Mutating an antibody Fv against Photobacterium thymidylate kinase

Target, Photobacterium thymidylate kinase (possibly one domain of it): MVLSECRQLMSQHSFVEARLVHDFLSAGWSIHFIDYEGNDVPLTDTYGIPCSFDSLKQAEDQVNQVGECPVRIDSLFRFAER

Starting heavy (HC) and light (LC) variable domains, each numbered sequentially: VH: EVQLQESGAELMKPGASVKISCKATGYPVTLYDMEWIKQRPGHSLEWIGEINPFYNVIYYNEKVKGKVTFTADASSNTAYMQLSSLTSEDSAVYYCARQDLYIDYWGQGTTLTVSS VL: DIELTQSPATLSVTPGDSVSLSCRASQSVVGNLHWYQQKSHESPRLLIKYANRLMSGIPSRFSGSGSGTDFTLSINSVETEDFGVYFCQQGWKLPLTFGGGTKLDIK

Backbone model:
């Protein structure tokens, strides 16, 4: 979901949490918003490719530009187990 | 079955240090954040802080900074909280609790008594 | 820090009564407000997540409502097993904070 759509959903209080997910192979960070139904909503470019950030701080700063919500660092393998 | 099993009650003297353990069963301790919470009679439950055990990312409540140290050991599947320079204000029940969007499981609590 | 103020501090009721417990936040927590039950000599038990979402295995006589700053836990037809202390907790901002609790006593 692109930035403008994430901002719209954030303004509607649709997200319970933003998860910062590390990609071990690329050493980059991605942003996954979780809604009240437990759905995973990745921040992507216009082609649906997840946005990647070089540092945890850059990822956190990007979440703050979307809006205010709790931010947590996800464990490296949690999505792979689910 | 997810279970958090804390170490037994402690009787300590002022100025000492204590290390409370929280053993996770039913899941790898590295998969979820671990919260630590203090409960004293006559006071609100107090959040001490949290650890992400995979990345060792730690947040302490500012009120306890310098008092508390969190660690975790993946091989024993156990999280730890160390309290230093104990005073009577540290007498309380201490809980570990698992965080997954919300706090879903609690340890049984460790009673710490600090007396002269 | 976000303060949570619970009222009343103590509520004495007879089994079969219906009750409402209040939790008020010093600033908006949106919907990130959770309710716990703690019985004597036990650890807290999560009843309701995100203001109004009943946890699996919790009796349907428990319900929650509210958003922003004002939240309510309701127990329809209190049973003897419901006596204990009830806490609200916000997860919106660090530090996580808890209300002072409401003790539900037998009259």
């Amino acid at each position: 979901m692109v930035l403008s759509e994430c901002r719209q959903l954030m303004s509607q209080h649709s997200f319970v949490e933003a998860r910062l997910v590390h990609d071990f192979l690329s050493a980059g960070w991605s942003i996954h918003f979780i809604d009240y139904e437990g759905n995973d909503v990745p921040l992507t470019d216009t082609y649906g490719i997840p946005c990647s950030f070089d540092s945890l701080k850059q990822a956190e700063d990007q979440v703050n530009q979307v809006g205010e919500c709790p931010v947590r660092i996800d464990s490296l393998f949690r999505f792979a187990e689910r | 079955e997810v279970q958090l099993q804390e170490s037994g009650a402690e009787l300590m003297k002022p100025g000492a240090s204590v290390k409370i353990s929280c053993k996770a069963t039913g899941y790898p301790v590295t998969l979820y954040d671990m919260e630590w919470i203090k409960q004293r009679p006559g006071h609100s439950l107090e959040w001490i802080g949290e650890i992400n055990p995979f990345y060792n990312v730690i947040y302490y409540n500012e009120k306890v900074k310098g008092k508390v140290t969190f660690t975790a050991d993946a091989s024993s599947n156990t999280a730890y909280m160390q309290l230093s320079s104990l005073t009577s204000e540290d007498s309380a029940v201490y809980y570990c609790a698992r965080q997954d969007l919300y706090i879903d499981y609690w340890g049984q609590g460790t009673t710490l008594t600090v007396s002269s | 820090d976000i303060e949570l103020t619970q009222s009343p501090a103590t509520l004495s009721v007879t089994p079969g009564d219906s009750v409402s417990l209040s939790c008020r936040a010093s600033q908006s927590v949106v919907g990130n407000l959770h309710w716990y039950q703690q019985k004597s000599h036990e650890s807290p038990r999560l009843l309701i997540k995100y203001a109004n979402r009943l946890m699996s295995g919790i009796p349907s006589r428990f319900s929650g409502s509210g958003s922003g700053t004002d939240f309510t836990l309701s127990i329809n037809s209190v049973e003897t097993e419901d006596f204990g202390v009830y806490f609200c907790q916000q997860g919106w901002k660090l530090p996580l904070t808890f209300g002072g609790g409401t003790k539900l006593d037998i009259k």

All structures and binding effects described here were predicted by computation, and none was measured.

Trial 1. LC Lys93Val, in CDR-L3, replaced a lysine that formed a salt bridge with target Glu68. The model said the mutation weakened the interface, so the starting design remained the reference. Valine made no lasting contact, and HC Leu31 traded a hydrogen bond to target Ser75 for packing against Phe77. A short, uncharged side chain probably could not make up for the lost charge pair.

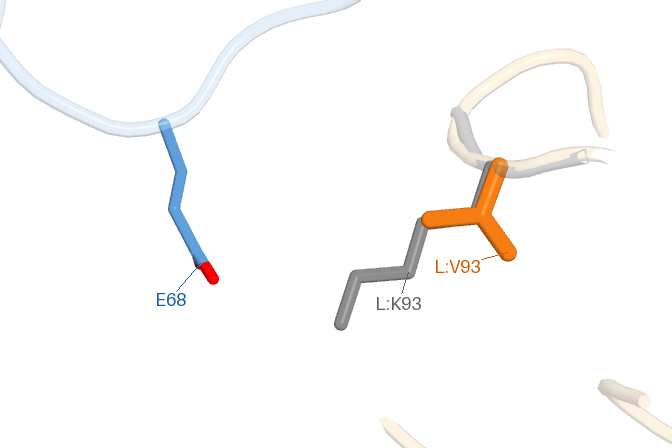
LC Lys93Val beside target Glu68, with the old side chain in gray, the new one in orange and target residues in blue. Here and below, any dashes link polar atoms that lie close in one sampled model; the text counts only contacts that most of the models share.

Trial 2. HC Asn52Tyr, in CDR-H2, replaced an asparagine hydrogen-bonded to the backbone of target Ile73. Relative to the reference, the predicted interaction was weaker, and the mutation was dropped. The tyrosine could not be placed reliably, leaving its contacts unknown. A bulky ring may not have fitted where the small amide met the target strand.

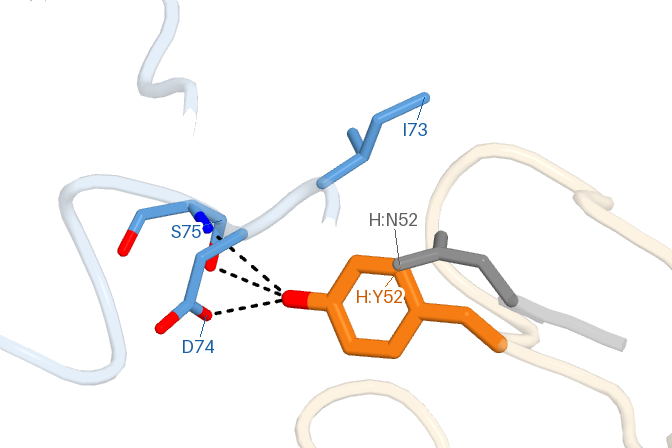
HC Asn52Tyr with target Ile73, Asp74 and Ser75.

Trial 3. LC Gly31Arg, in CDR-L1, added a side chain where glycine only grazed target Tyr36. With this mutation the complex was expected to be more stable, and the design became the reference. Arginine packed against Tyr36 and hydrogen-bonded to the backbone of target His13. Its length probably let it use two target loops that glycine had left largely unengaged.

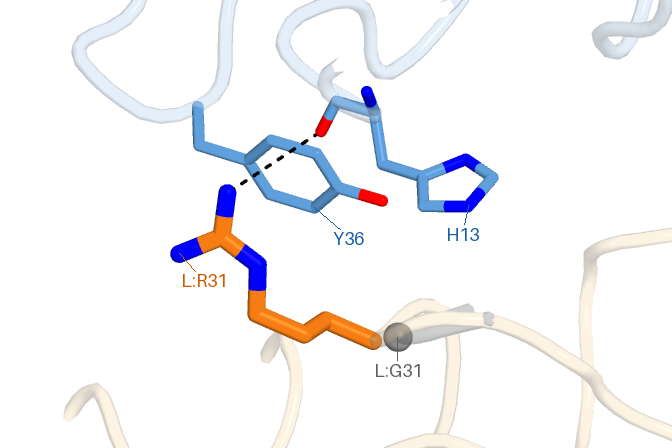
LC Gly31Arg with target His13 and Tyr36.

Trial 4. HC Tyr32Arg, in CDR-H1, replaced a ring resting against target Arg78, on a helix. In summary, predicted binding moved neither up nor down, and the reference stood. The arginine formed a salt bridge with target Glu81 but sat close to the positive Arg78, while HC Leu31 exchanged its hydrogen bond to Arg78 for packing. Attraction and repulsion may have cancelled.

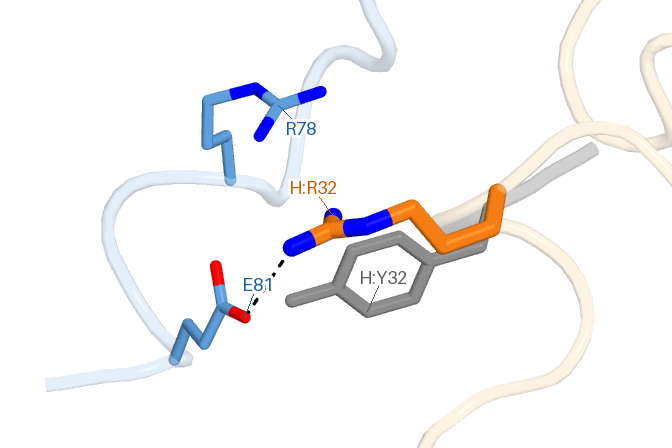
HC Tyr32Arg with target Arg78 and Glu81.

Trial 5. HC Gln99Leu, in CDR-H3, changed a residue packed against target Arg72. Carrying it, the modelled complex appeared about as stable as the reference, and glutamine was retained. Leucine packed against the same arginine, suggesting that this contact did not need the amide.

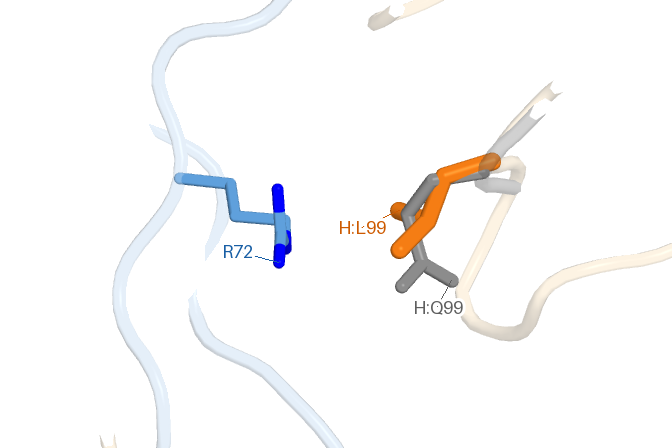
HC Gln99Leu beside target Arg72.

Trial 6. HC Phe54Trp enlarged a CDR-H2 ring that touched target Leu76. The model left the interface at about the same strength, and the mutation was not kept. Tryptophan spread across target Ser75, Leu76 and Phe77, and HC Tyr55 also packed against Ser75. The wider contact brought no evident benefit, so this position probably contributed little through size.

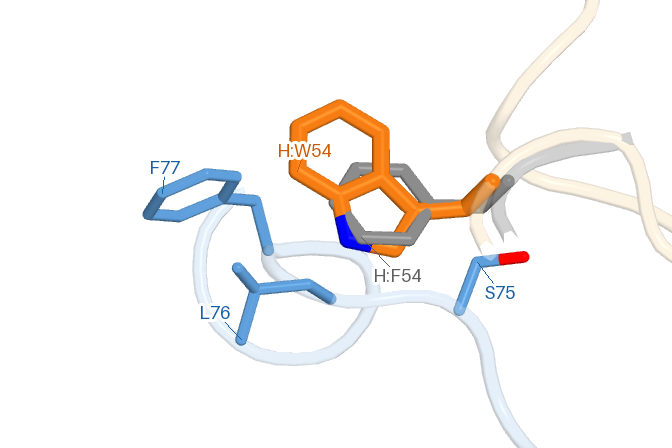
HC Phe54Trp with target Ser75, Leu76 and Phe77.

Trial 7. HC Asp33Tyr, in CDR-H1, replaced an aspartate salt-bridged to target Arg72. Compared with the reference, the predicted interaction was stronger, and this design became the new reference. Tyrosine packed against Arg72 and hydrogen-bonded to the backbone of target Ile73, although HC Glu35 lost its own bridge to Arg72. A broad ring against the arginine was probably worth more than another acid, with HC Glu50 still supplying a negative charge.

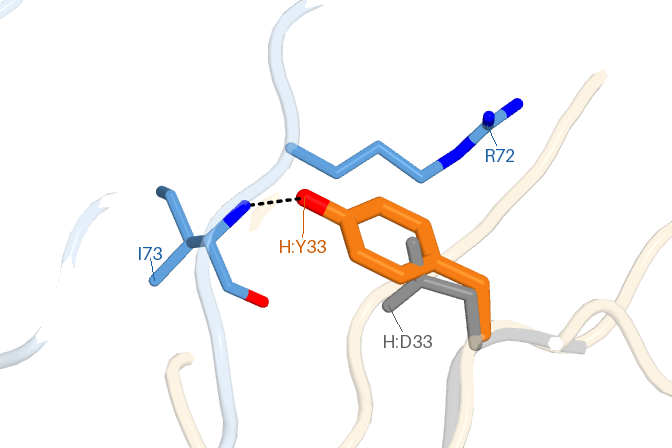
HC Asp33Tyr with target Arg72 and Ile73.

Trial 8. HC Phe54Met replaced a ring that, in the current reference, lay against target Phe24 and Phe77. The complex was expected to be about as stable as before, and phenylalanine stayed. Methionine only brushed target Ser75, and LC Arg53 lost its salt bridge to target Glu37. Neither the aromatic packing nor that bridge seemed essential.

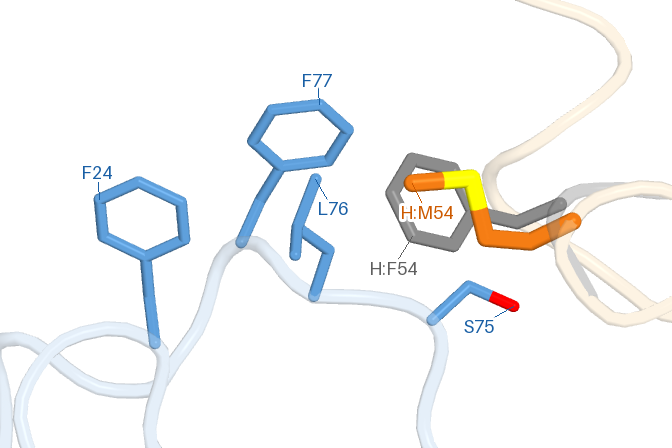
HC Phe54Met with target Phe24, Ser75, Leu76 and Phe77.

Trial 9. LC Asn32Gln lengthened a CDR-L1 amide that made only marginal contact with target Val16, Tyr36 and Pro70. Overall, predicted binding showed no clear shift, and the reference was unchanged. Glutamine reached the Val16 backbone with a hydrogen bond, while the bridge from LC Arg53 to target Glu37 disappeared. The new bond may have added little, since an amide gives up bonds to water to make one.

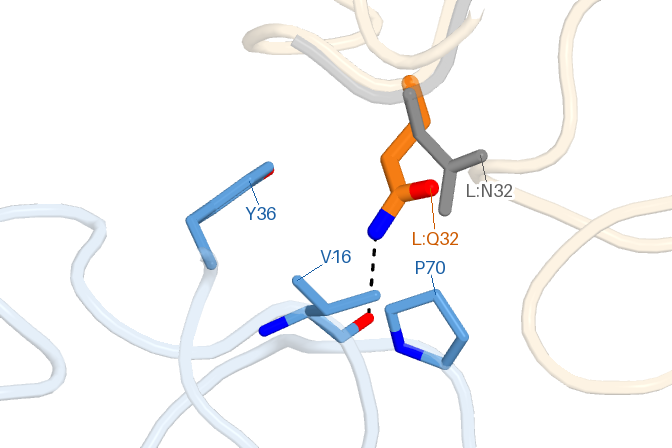
LC Asn32Gln with target Val16, Tyr36 and Pro70.

Trial 10. HC Glu50Asp shortened a CDR-H2 acid paired with target Arg72. The modelled complex carrying it appeared as stable as the reference, so glutamate stayed. Aspartate kept the salt bridge, and HC Glu35 regained its bridge to Arg72. Either length of acid apparently sufficed.

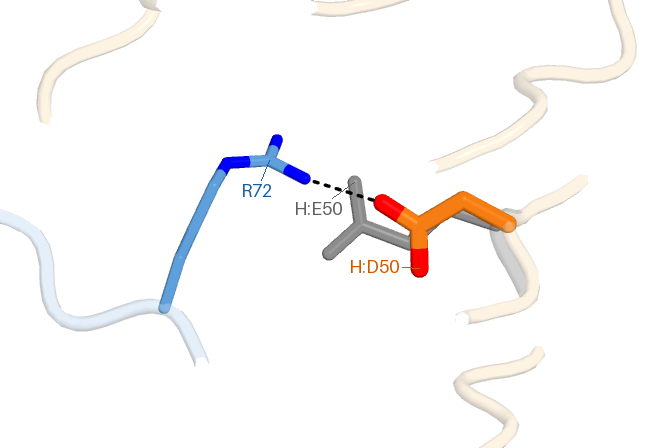
HC Glu50Asp beside target Arg72.

Trial 11. HC Tyr102Arg and LC Val30Gln were made together. The CDR-H3 tyrosine had no persistent target contact, and the CDR-L1 valine packed against target His13. The model said the pair left the interface about as strong, and neither was kept. HC Arg102 also stayed clear of the target. LC Gln30 packed against His13 and added a hydrogen bond to it, while LC Arg53 lost its bridge to target Glu37. These changes may have been minor or may have offset each other.

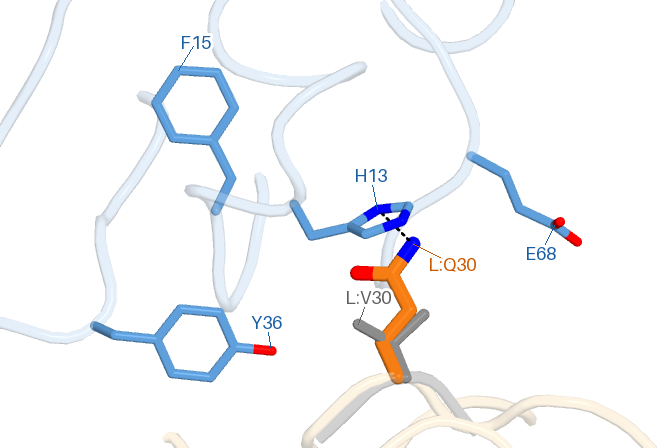
LC Val30Gln with target His13, Phe15, Tyr36 and Glu68.

Trial 12. LC Val30Leu put a larger hydrophobic residue in place of the valine touching target His13. Against the reference, the predicted interaction was neither stronger nor weaker, and valine stayed. Leucine still packed against His13, but LC Arg31 lost its hydrogen bond to that residue's backbone. This hinted that the benefit of Arg31 did not rest on that bond alone.

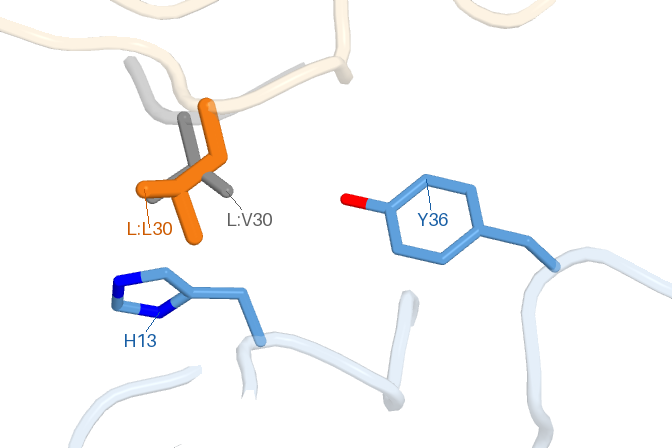
LC Val30Leu with target His13 and Tyr36.

Trial 13. LC Val30Pro replaced the same valine, next to target His13, with a residue that restricts the backbone. The expected stability of the complex was about the same, and the reference stood. Proline also packed against His13, so this loop contact seemed indifferent to side-chain shape.

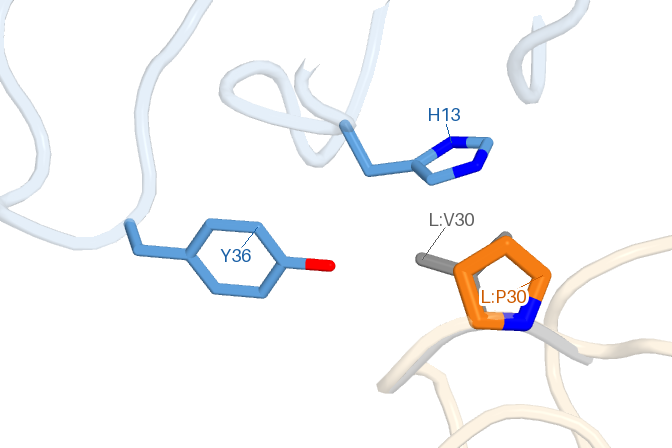
LC Val30Pro with target His13 and Tyr36.

Trial 14. HC Tyr33Asp and HC Phe54Glu exchanged two rings for acids. Tyr33 had packed against target Arg72 and bonded to the Ile73 backbone, and Phe54 had touched target Phe24 and Phe77. In sum, predicted binding went down, and both mutations were discarded. HC Asp33 and Glu35 formed salt bridges with Arg72, while HC Glu54 lay against target Ser75 with no charged partner. Reversing trial 7 could have accounted for the decline, so the effect of Glu54 remained unresolved.

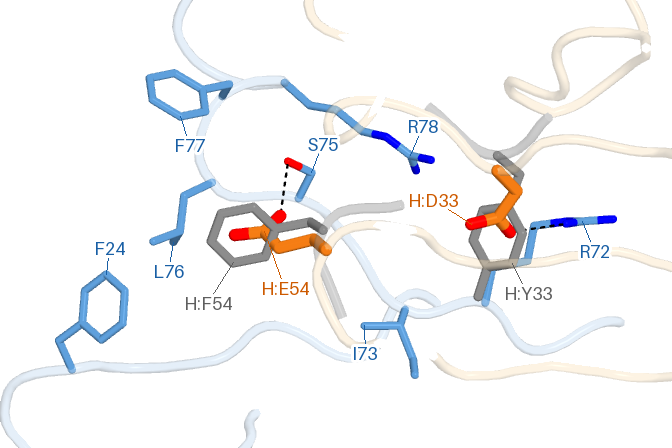
HC Phe54Glu and HC Tyr33Asp with target residues including Phe24, Arg72, Ile73, Ser75 and Phe77.

Trial 15. HC Thr30Phe and HC Gln99Glu were combined. Thr30, in CDR-H1, had a backbone hydrogen bond with target Ser75, and Gln99 packed against target Arg72. Carrying both, the modelled complex appeared about as stable as the reference, and neither was adopted. HC Phe30 held no lasting contact. HC Glu99 bridged to Arg72, as did HC Glu35, but Glu99 also approached the negative target Glu17. That repulsion and the lost hydrogen bond may have balanced the new bridges.

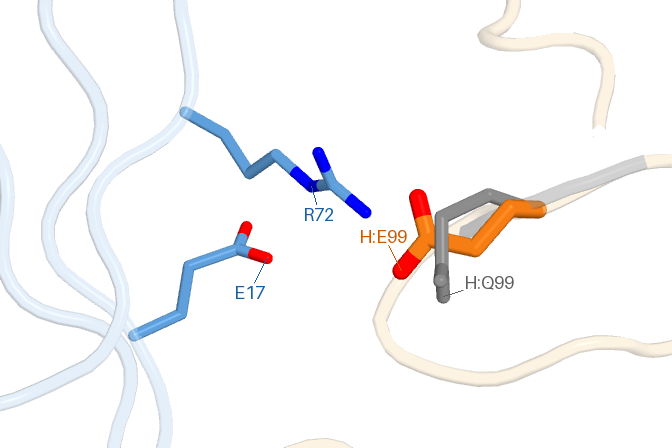
HC Gln99Glu with target Glu17 and Arg72.

Trial 16. HC Tyr55Phe and LC Tyr50Phe each removed a hydroxyl. The CDR-H2 tyrosine packed against target Trp29 and Ile73, and the CDR-L2 tyrosine against target Val16 and Tyr36. The model said the pair strengthened the interface, and both entered the reference. HC Phe55 kept its partners and added target His22, Asp74 and Ser75, while LC Phe50 kept the same contacts. HC Leu31 and Tyr32 engaged target Arg82, and HC Glu35 bridged to Arg72. The less polar rings may have settled more readily against the target, but neither mutation was tested alone.

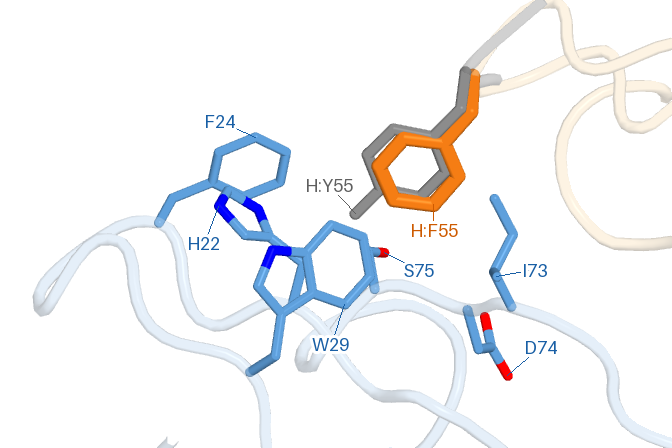
HC Tyr55Phe with target His22, Phe24, Trp29, Ile73, Asp74 and Ser75.

Trial 17. HC Tyr33Gln put a flexible amide in place of the ring that packed against target Arg72 and bonded to the Ile73 backbone. Relative to the reference, the predicted interaction was weaker, and tyrosine was retained. Glutamine made both kinds of contact, but HC Leu31 and Tyr32 lost their interactions with target Arg82. HC Leu31 gained packing against target Phe77, and HC Phe54 moved from Ser75 toward Leu76 and Phe77. The ring's breadth and rigidity therefore probably mattered beyond the hydrogen bond.

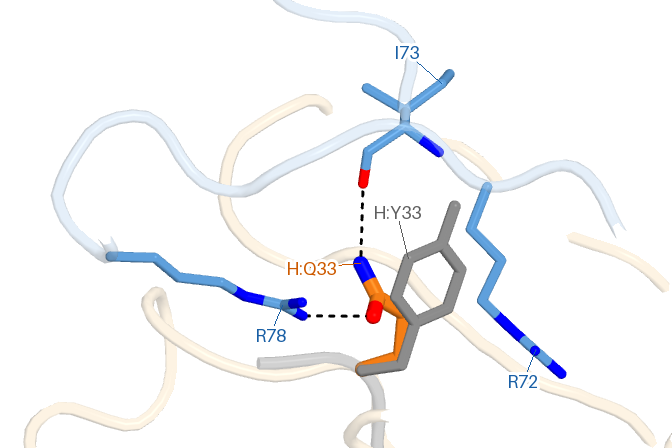
HC Tyr33Gln with target Arg72, Ile73 and Arg78.

The best design was the reference from trial 16, carrying HC Asp33Tyr, HC Tyr55Phe, LC Gly31Arg and LC Tyr50Phe. Its interface was modelled with confidence, and it was predicted to bind far better than the starting design.

Final design: VH: EVQLQESGAELMKPGASVKISCKATGYPVTLYYMEWIKQRPGHSLEWIGEINPFFNVIYYNEKVKGKVTFTADASSNTAYMQLSSLTSEDSAVYYCARQDLYIDYWGQGTTLTVSS VL: DIELTQSPATLSVTPGDSVSLSCRASQSVVRNLHWYQQKSHESPRLLIKFANRLMSGIPSRFSGSGSGTDFTLSINSVETEDFGVYFCQQGWKLPLTFGGGTKLDIK

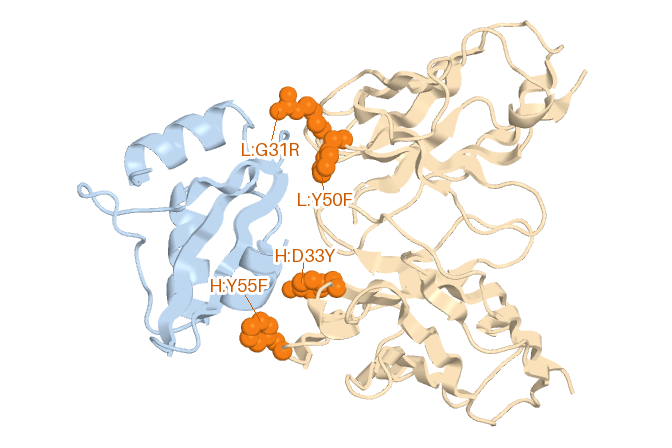
The whole final complex, with the target in pale blue, the binder in pale orange and side chains that differ from the start as orange spheres.

Around target Arg72 and Ile73, the predictions favored a mix of aromatic packing and charge: tyrosine at HC 33, acids nearby at HC 35 and 50, and a small hydrogen-bonding asparagine at HC 52. At the target's His13 and Tyr36 loops they favored the reach of arginine at LC 31, and at Glu68 the positive charge of LC Lys93. Phenylalanines at HC 55, by target Trp29 and Ile73, and LC 50, by target Val16 and Tyr36, were favored as a pair. The modelled interface also included positions that were never varied, among them HC Asp100 paired with target Arg19, HC Leu101 against target Val16, Glu17 and Ile34, and LC Trp92 along target Glu68 to Pro70.

The predictions argued against aspartate or glutamine at HC 33, a bulky tyrosine at HC 52, and giving up the LC 93 lysine for valine. LC 30, HC 54 and HC 99 tolerated several side chains without improvement. New salt bridges brought no predicted gain where the added charge also met a like charge, as it did near target Arg78 and Glu17.